A nanobody against a Streptomyces PqqD family protein

An aspartate projects from a helix of the target, a PqqD family protein from Streptomyces, placing a negative charge beside a patch of largely nonpolar side chains. All structures and binding outcomes here are computed predictions, not experimental measurements.

The target sequence: MPHRIAADVVWMSDDGEVRLYDPASGEFQTLNSTATELWLLIAEGRDTEDIAAELGRRYGAEDPGQLDEITRDVTEFLTRLTRQGLLTTDEQEPPGADGGGRPPHGAQAVADV

The starting nanobody: EVQLVESGGGLVQPGGSLRLSCAASGFTSFLFIMSWVRQAPGKGLEWVATISPLGFFTDYVDSVKGRFTISRDNAKKSLYLQMNSLRAEDTAVYYCAKSSGRGVGFESRGQGTLVTVSS

Backbone model:
């Protein structure tokens, strides 16, 4: 299922870097070059498999074992961003907004340089 | 064909910093799991740090956590190790290596770069 940038996240691309603001945490983050490439592919609506294939094409990674490792890396990063509330999926969100807010997440890094 | 070339080593005082670089050539792709390993004089190879193909995940041997940072620039086919708060026990020849993961065999490595931490 494709991931989507959460509606309340504000972001911009500048000088080959993505800068984003997460209003839930109140934190600003600058994505490094690889995270920027991935973020922009998410913004285009690509799913995990398409993202991994595109990154493989850009960097000449044609071996199926490389592509598997890239896909795993992408999948884990997307899961981390979704847990941080920066991405959502079209899969079921809680059917009830039960009125209880989720606890704020700690300051979890998006991607370290 | 495939070459990994380490650089950036030298003599430094305890508490100092160095940044090691590793340049890859002869590959069409650099998207592998990559590691830094080191060999102290008279010792075997010790795994230091590993980074995933896209750089999203890193891991370190306990003795360097908080002091060393592994990073990569895939467009430049380069791997880096920032070493801060260096100690005498960090003295070693450092190698970058294509690896299959933490603590698993290393398929290729360069010639190494010597780091000497001495007062």

Residues are numbered sequentially along each chain, not by an antibody scheme. The aspartate is target D73. At the start, the binder's CDR2 loop hydrogen-bonds to it through S52 and the L54 backbone, while CDR1 lies against target Y59, A61 and Q66. Each variant is compared with the working design, the best so far.

How would L31N, P53V, S100T and R102N change the interaction with the target? They would greatly weaken predicted binding, and none is kept. Binder L31 originally rests against target Y59, A61 and I70, and binder P53 against target E69, but the variant has no reliable placement. A polar asparagine may suit the leucine's nonpolar neighbours poorly, though four simultaneous replacements leave the cause open.

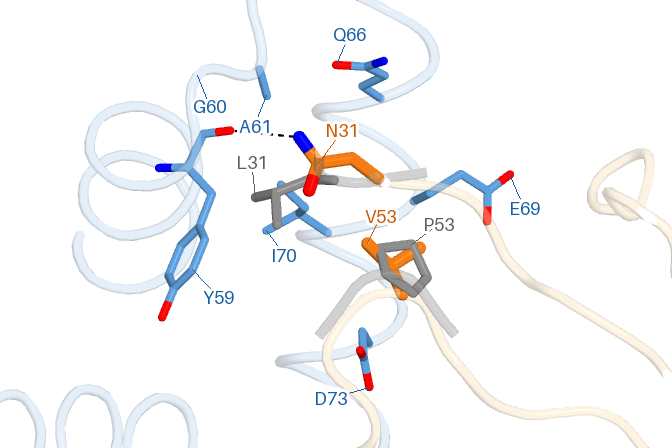
L31N and P53V near target Y59, E69 and I70, with old side chains gray, new ones orange and target residues blue. The close-ups each come from a single predicted structure, whose polar contacts are dashed; the description keeps to bonds found in a majority of the models.

Do S29M and P53V reduce binding? No, they are predicted to increase it, and both enter the working design. Valine keeps proline's contact with target E69 and reaches I70, and its backbone hydrogen-bonds to D73, plausibly through the amide hydrogen that proline lacks. Methionine gives up serine's hydrogen bonds to target Y59 and Q66. The binder also shifts, bringing its F30 against target L55 and Y59, so neither replacement earns sole credit.

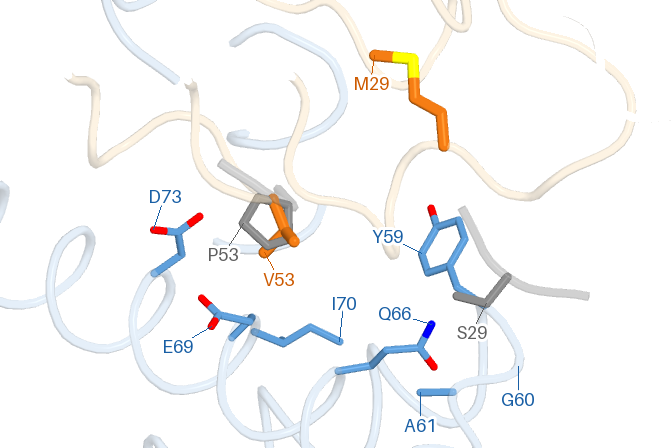
P53V and S29M with target Y59, Q66, E69, I70 and D73.

Do F32L, I33P, G101S and V104G favour or disfavour binding? They favour it in the prediction, and all four are carried forward. Proline touches target E69 as isoleucine does, while the other new residues make no lasting contact. The binder shifts again, its L54 gaining target Y59 and I70 and its F56 gaining target T34. The benefit may come indirectly, from better seating of CDR2.

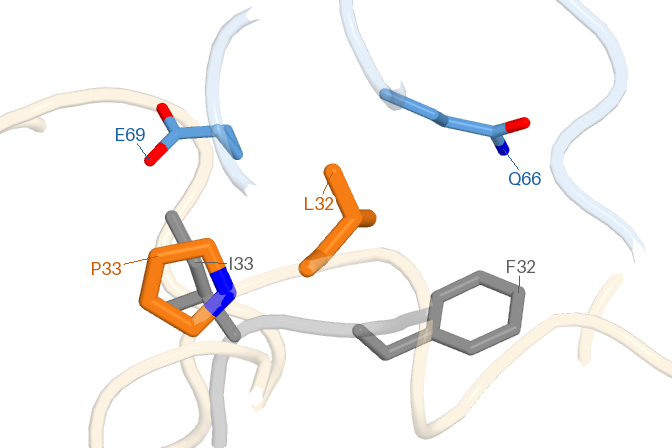
I33P and F32L beside target Q66 and E69.

Suppose someone swaps in M29S and R102D. Would that be an upgrade? No, predicted binding is more of a wash, and the working design stands. Serine restores a hydrogen bond to target Q66, while binder position 102 remains out of contact. Elsewhere, a backbone hydrogen bond to target D73 appears and one to R80 disappears. An added hydrogen bond need not bring a net gain.

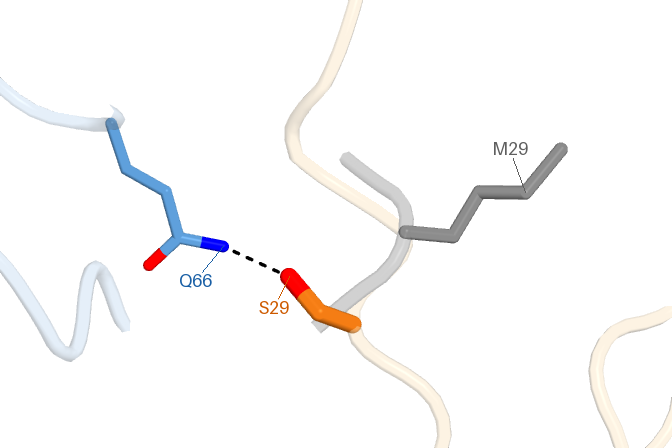
M29S beside target Q66.

What would F30N and R102Y do to the interaction? They would weaken it sharply in the model, and both are dropped. Neither position steadily touches the target before or after, so direct contacts do not explain this. The binder moves, however, and its L31, V53 and L54 lose target A61, D73 and I70 respectively. Perhaps binder F30 supports the loop's shape.

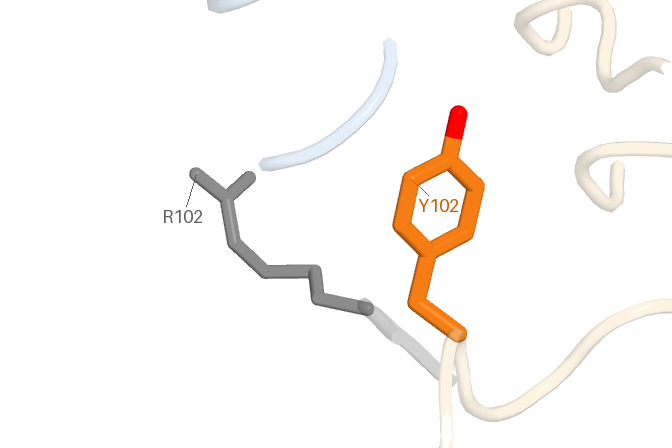
R102Y, with the old binder laid onto the new pose and no target residue close enough to draw.

Do M29D and L32F reduce binding? No, computed binding increases, and the working design takes both. Phenylalanine lies against target G65 and Q66, where leucine has no steady contact, and aspartate only grazes Q66. A backbone hydrogen bond to target R80 also gives way to one to D73. The broad ring probably covers this helix surface better, though its effect is not isolated.

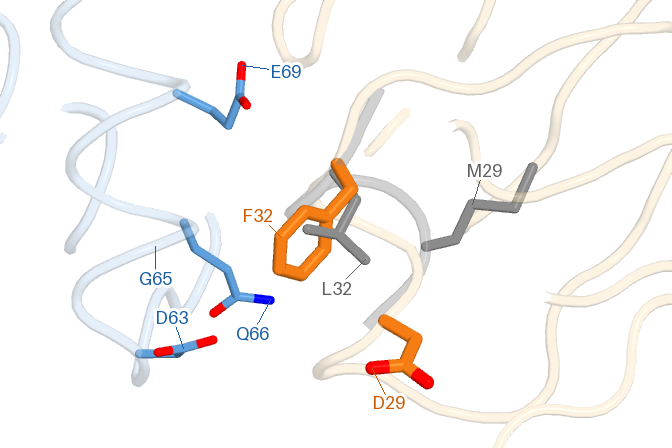
L32F and M29D near target D63, G65, Q66 and E69.

Is binding favoured or disfavoured by F32H and S99D? It is predicted to be disfavoured, so neither stays. Histidine retains target Q66 but loses G65, and binder L31 also slips off Q66. Binder position 99 has no steady contact either way. The smaller, more polar ring may cover the helix less well, or the aspartate may act indirectly.

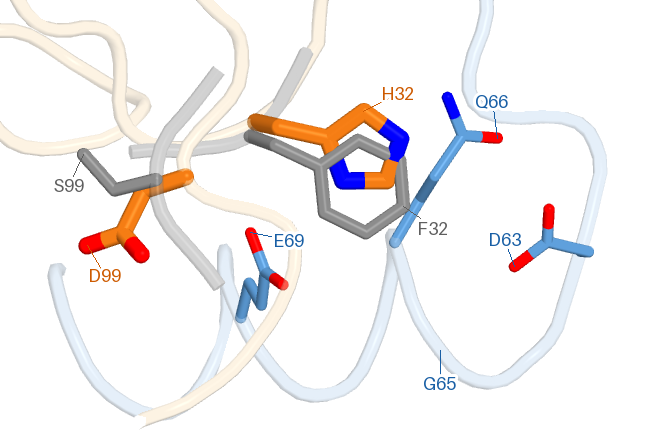
F32H and S99D with target G65, Q66 and E69.

Suppose L54H and F56S go in. Is that an upgrade? No, it is a large predicted downgrade, and both are discarded. The leucine touches target T34, Y59, I70 and D73, and the phenylalanine T34, A35, L38, D73 and F77. The variant binds in a different orientation, with histidine against target R72 and D73 and serine against E69 and I70. Both hydrogen-bond to D73, which apparently cannot make up for the lost nonpolar packing.

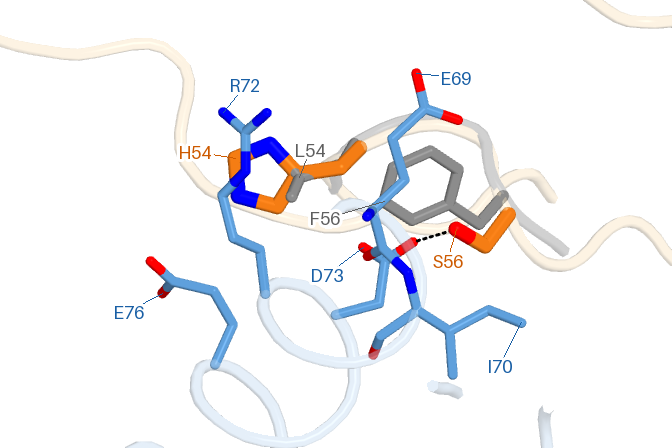
F56S and L54H near target E69, I70, R72 and D73, with the old binder laid onto the new pose.

How would L31W and F32K change the interaction? They are expected to weaken it greatly, leaving the working design unchanged. Tryptophan keeps leucine's partners and adds target G60 and I70, while lysine trades the ring's packing on G65 and Q66 for a salt bridge to E69. However, binder P33 loses target E69 and binder V53 loses target I70. The added bulk or charge may be displacing useful neighbours.

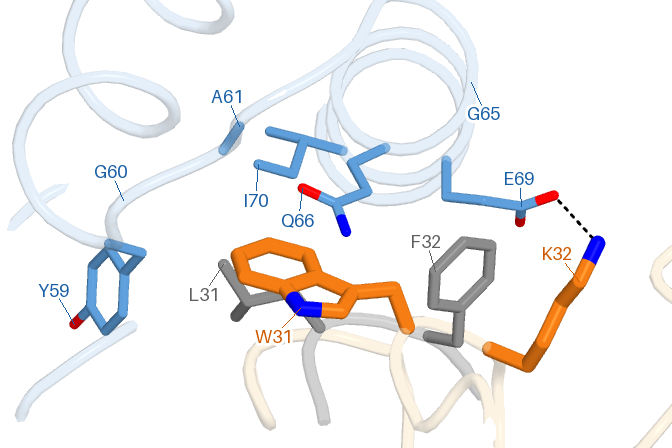
L31W and F32K with target Y59, G60, Q66, E69 and I70.

Do P33I, S101G, G105T and E107D reduce binding? Yes, predicted binding falls steeply, and none is retained. Isoleucine only brushes target E69, where proline sits against it, and glycine loses serine's faint touch there. Binder positions 105 and 107 remain out of contact. Binder T28 and F32 both let go of target Q66, suggesting a disturbed CDR1 that a new salt bridge from binder R102 to target E69 cannot offset.

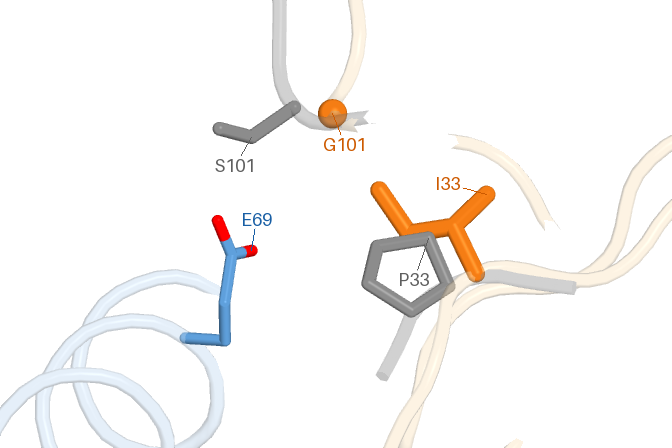
P33I and S101G beside target E69.

Would F27M and F57I favour or disfavour binding? They strongly disfavour it in the model and are set aside. Binder F57 spans target E76, F77 and R80, whereas isoleucine reaches only E76, so a flat ring seems better suited to this helix face. Binder position 27 has no steady contact, but it could contribute indirectly, since binder T28 and F32 again lose target Q66.

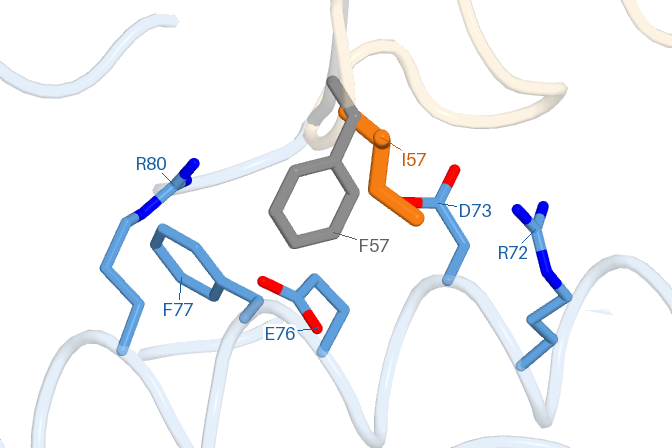
F57I near target E76, F77 and R80.

Would swapping in L31H and F56Y be an upgrade? No, the prediction is a severe downgrade, and neither is adopted. Histidine hydrogen-bonds to target Q66 and the Y59 backbone but loses leucine's packing against Y59 and A61. Tyrosine hydrogen-bonds to the target T34 backbone and gains V74 while losing L38. Both put polar groups where nonpolar ones appear to fit better, and either could be responsible.

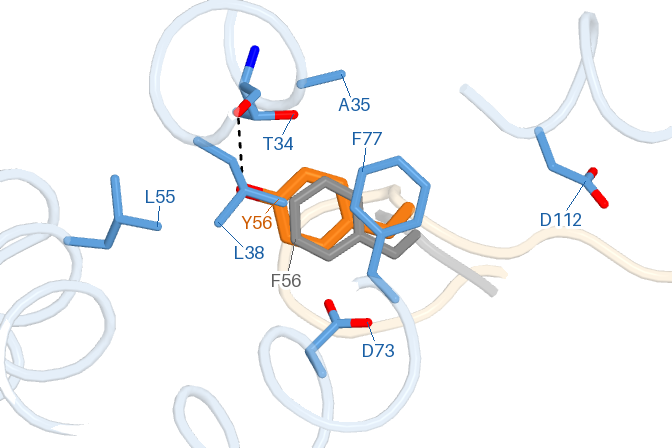
F56Y among target T34, A35, L38, D73 and F77.

How would F27Y and S52T alter the interaction? They would strengthen modelled binding, and both join the working design. Threonine preserves serine's hydrogen bond to target D73 and also packs against that residue, presumably with its extra methyl group. Binder position 27 still makes no steady contact, though an indirect contribution from tyrosine remains possible.

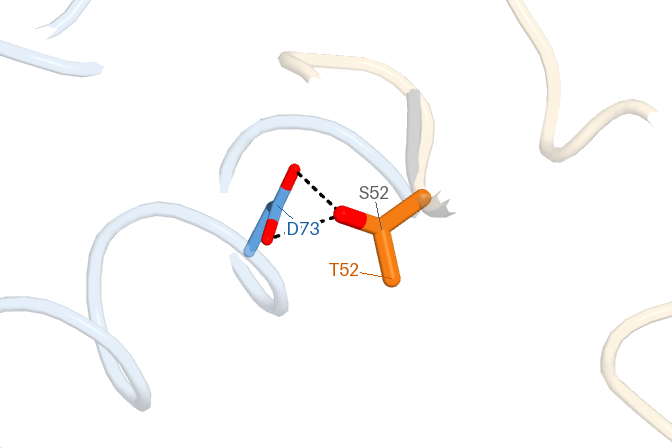
S52T beside target D73.

Do T52N and L54R reduce binding? Yes, drastically in the prediction, so the working design stays. No dependable bound arrangement emerges. The replacements remove both the hydroxyl that meets target D73 and the leucine lying among target T34, Y59 and I70. Arginine could attract an aspartate, but its long, charged side chain probably fits this space badly.

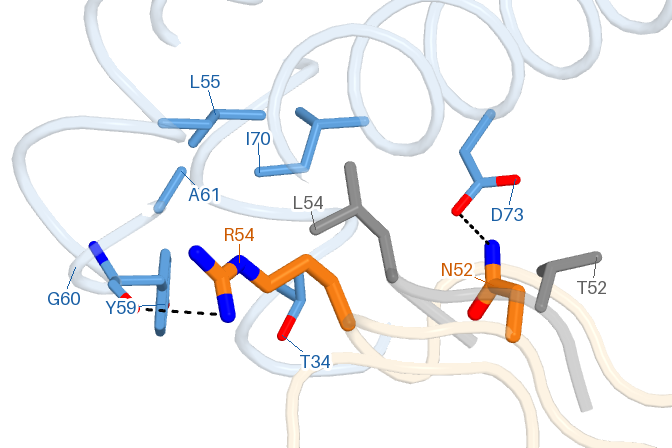
L54R and T52N with target T34, Y59, I70 and D73.

Do D29Q, T52H, V53H and F57W work for or against binding? They are computed to work heavily against it, and none is kept. The variant cannot be placed with confidence. Binder T52 and V53 are compact residues pressed against target D73, so two histidines may crowd that spot. Enlarging the ring beside target E76 and F77, or changing the aspartate that skims Q66, could also matter.

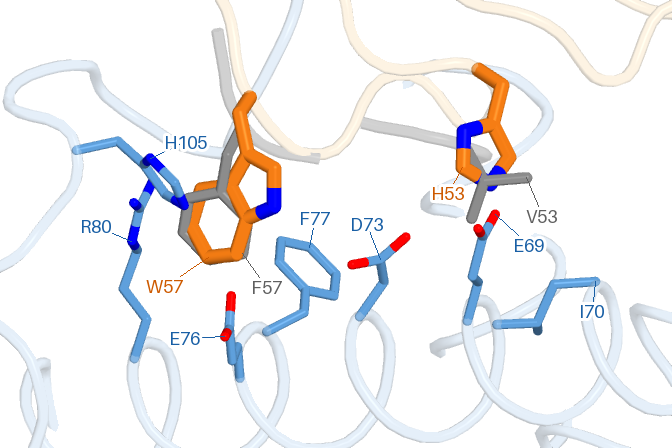
F57W and V53H near target E69, I70, D73, E76 and F77.

Suppose someone introduces L31M and F56R. Would that be an upgrade? No, a major downgrade in predicted binding, and both are left out. No convincing complex forms in the model. Arginine brings a charge to the position that faces target A35, L38 and F77, a likely mismatch, although replacing the leucine against target Y59, A61 and Q66 may add to the loss.

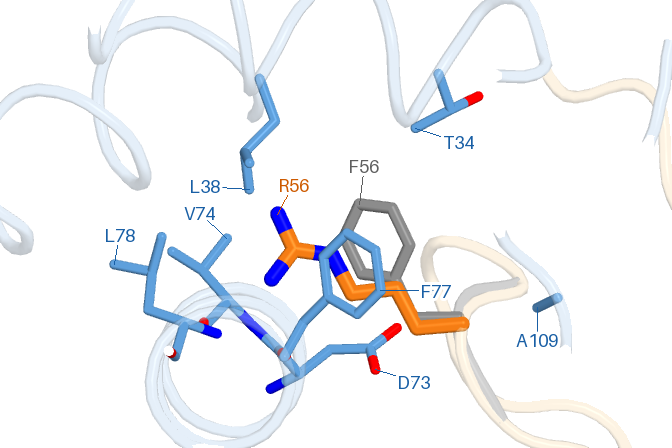
F56R near target T34, L38, D73 and F77, with the variant laid onto the earlier design's pose.

The best design overall carries F27Y, S29D, I33P, S52T, P53V, G101S and V104G relative to the start. Its predicted binding is far better, and its interface is modelled with confidence.

Its sequence: EVQLVESGGGLVQPGGSLRLSCAASGYTDFLFPMSWVRQAPGKGLEWVATITVLGFFTDYVDSVKGRFTISRDNAKKSLYLQMNSLRAEDTAVYYCAKSSSRGGGFESRGQGTLVTVSS

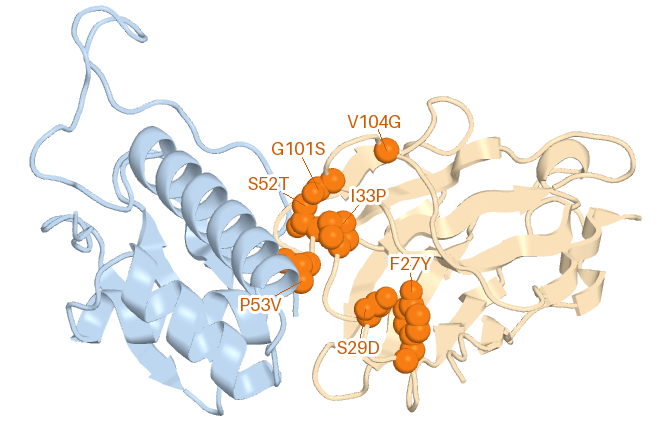
The whole final complex, with the target pale blue, the binder pale orange and side chains that differ from the start as orange spheres.

What does this target want from a binder? The predictions favour a CDR2 fitted closely around target D73, with a small hydroxyl-bearing residue at binder position 52, a compact nonpolar one at 53, and a leucine at 54 whose backbone supplies another hydrogen bond. They favour phenylalanines at binder 56 and 57, the first against target T34, A35, L38 and F77 and the second along E76 and F77. In CDR1, they favour binder L31, F32 and P33 covering target Y59, A61, G65, Q66 and E69.

Because the replacements come in groups, these preferences are inferences. The predictions argue against polar or charged side chains at binder 31, 32, 54 and 56, against extra bulk at 31, 52 and 53, and against giving up close packing for a new hydrogen bond or salt bridge.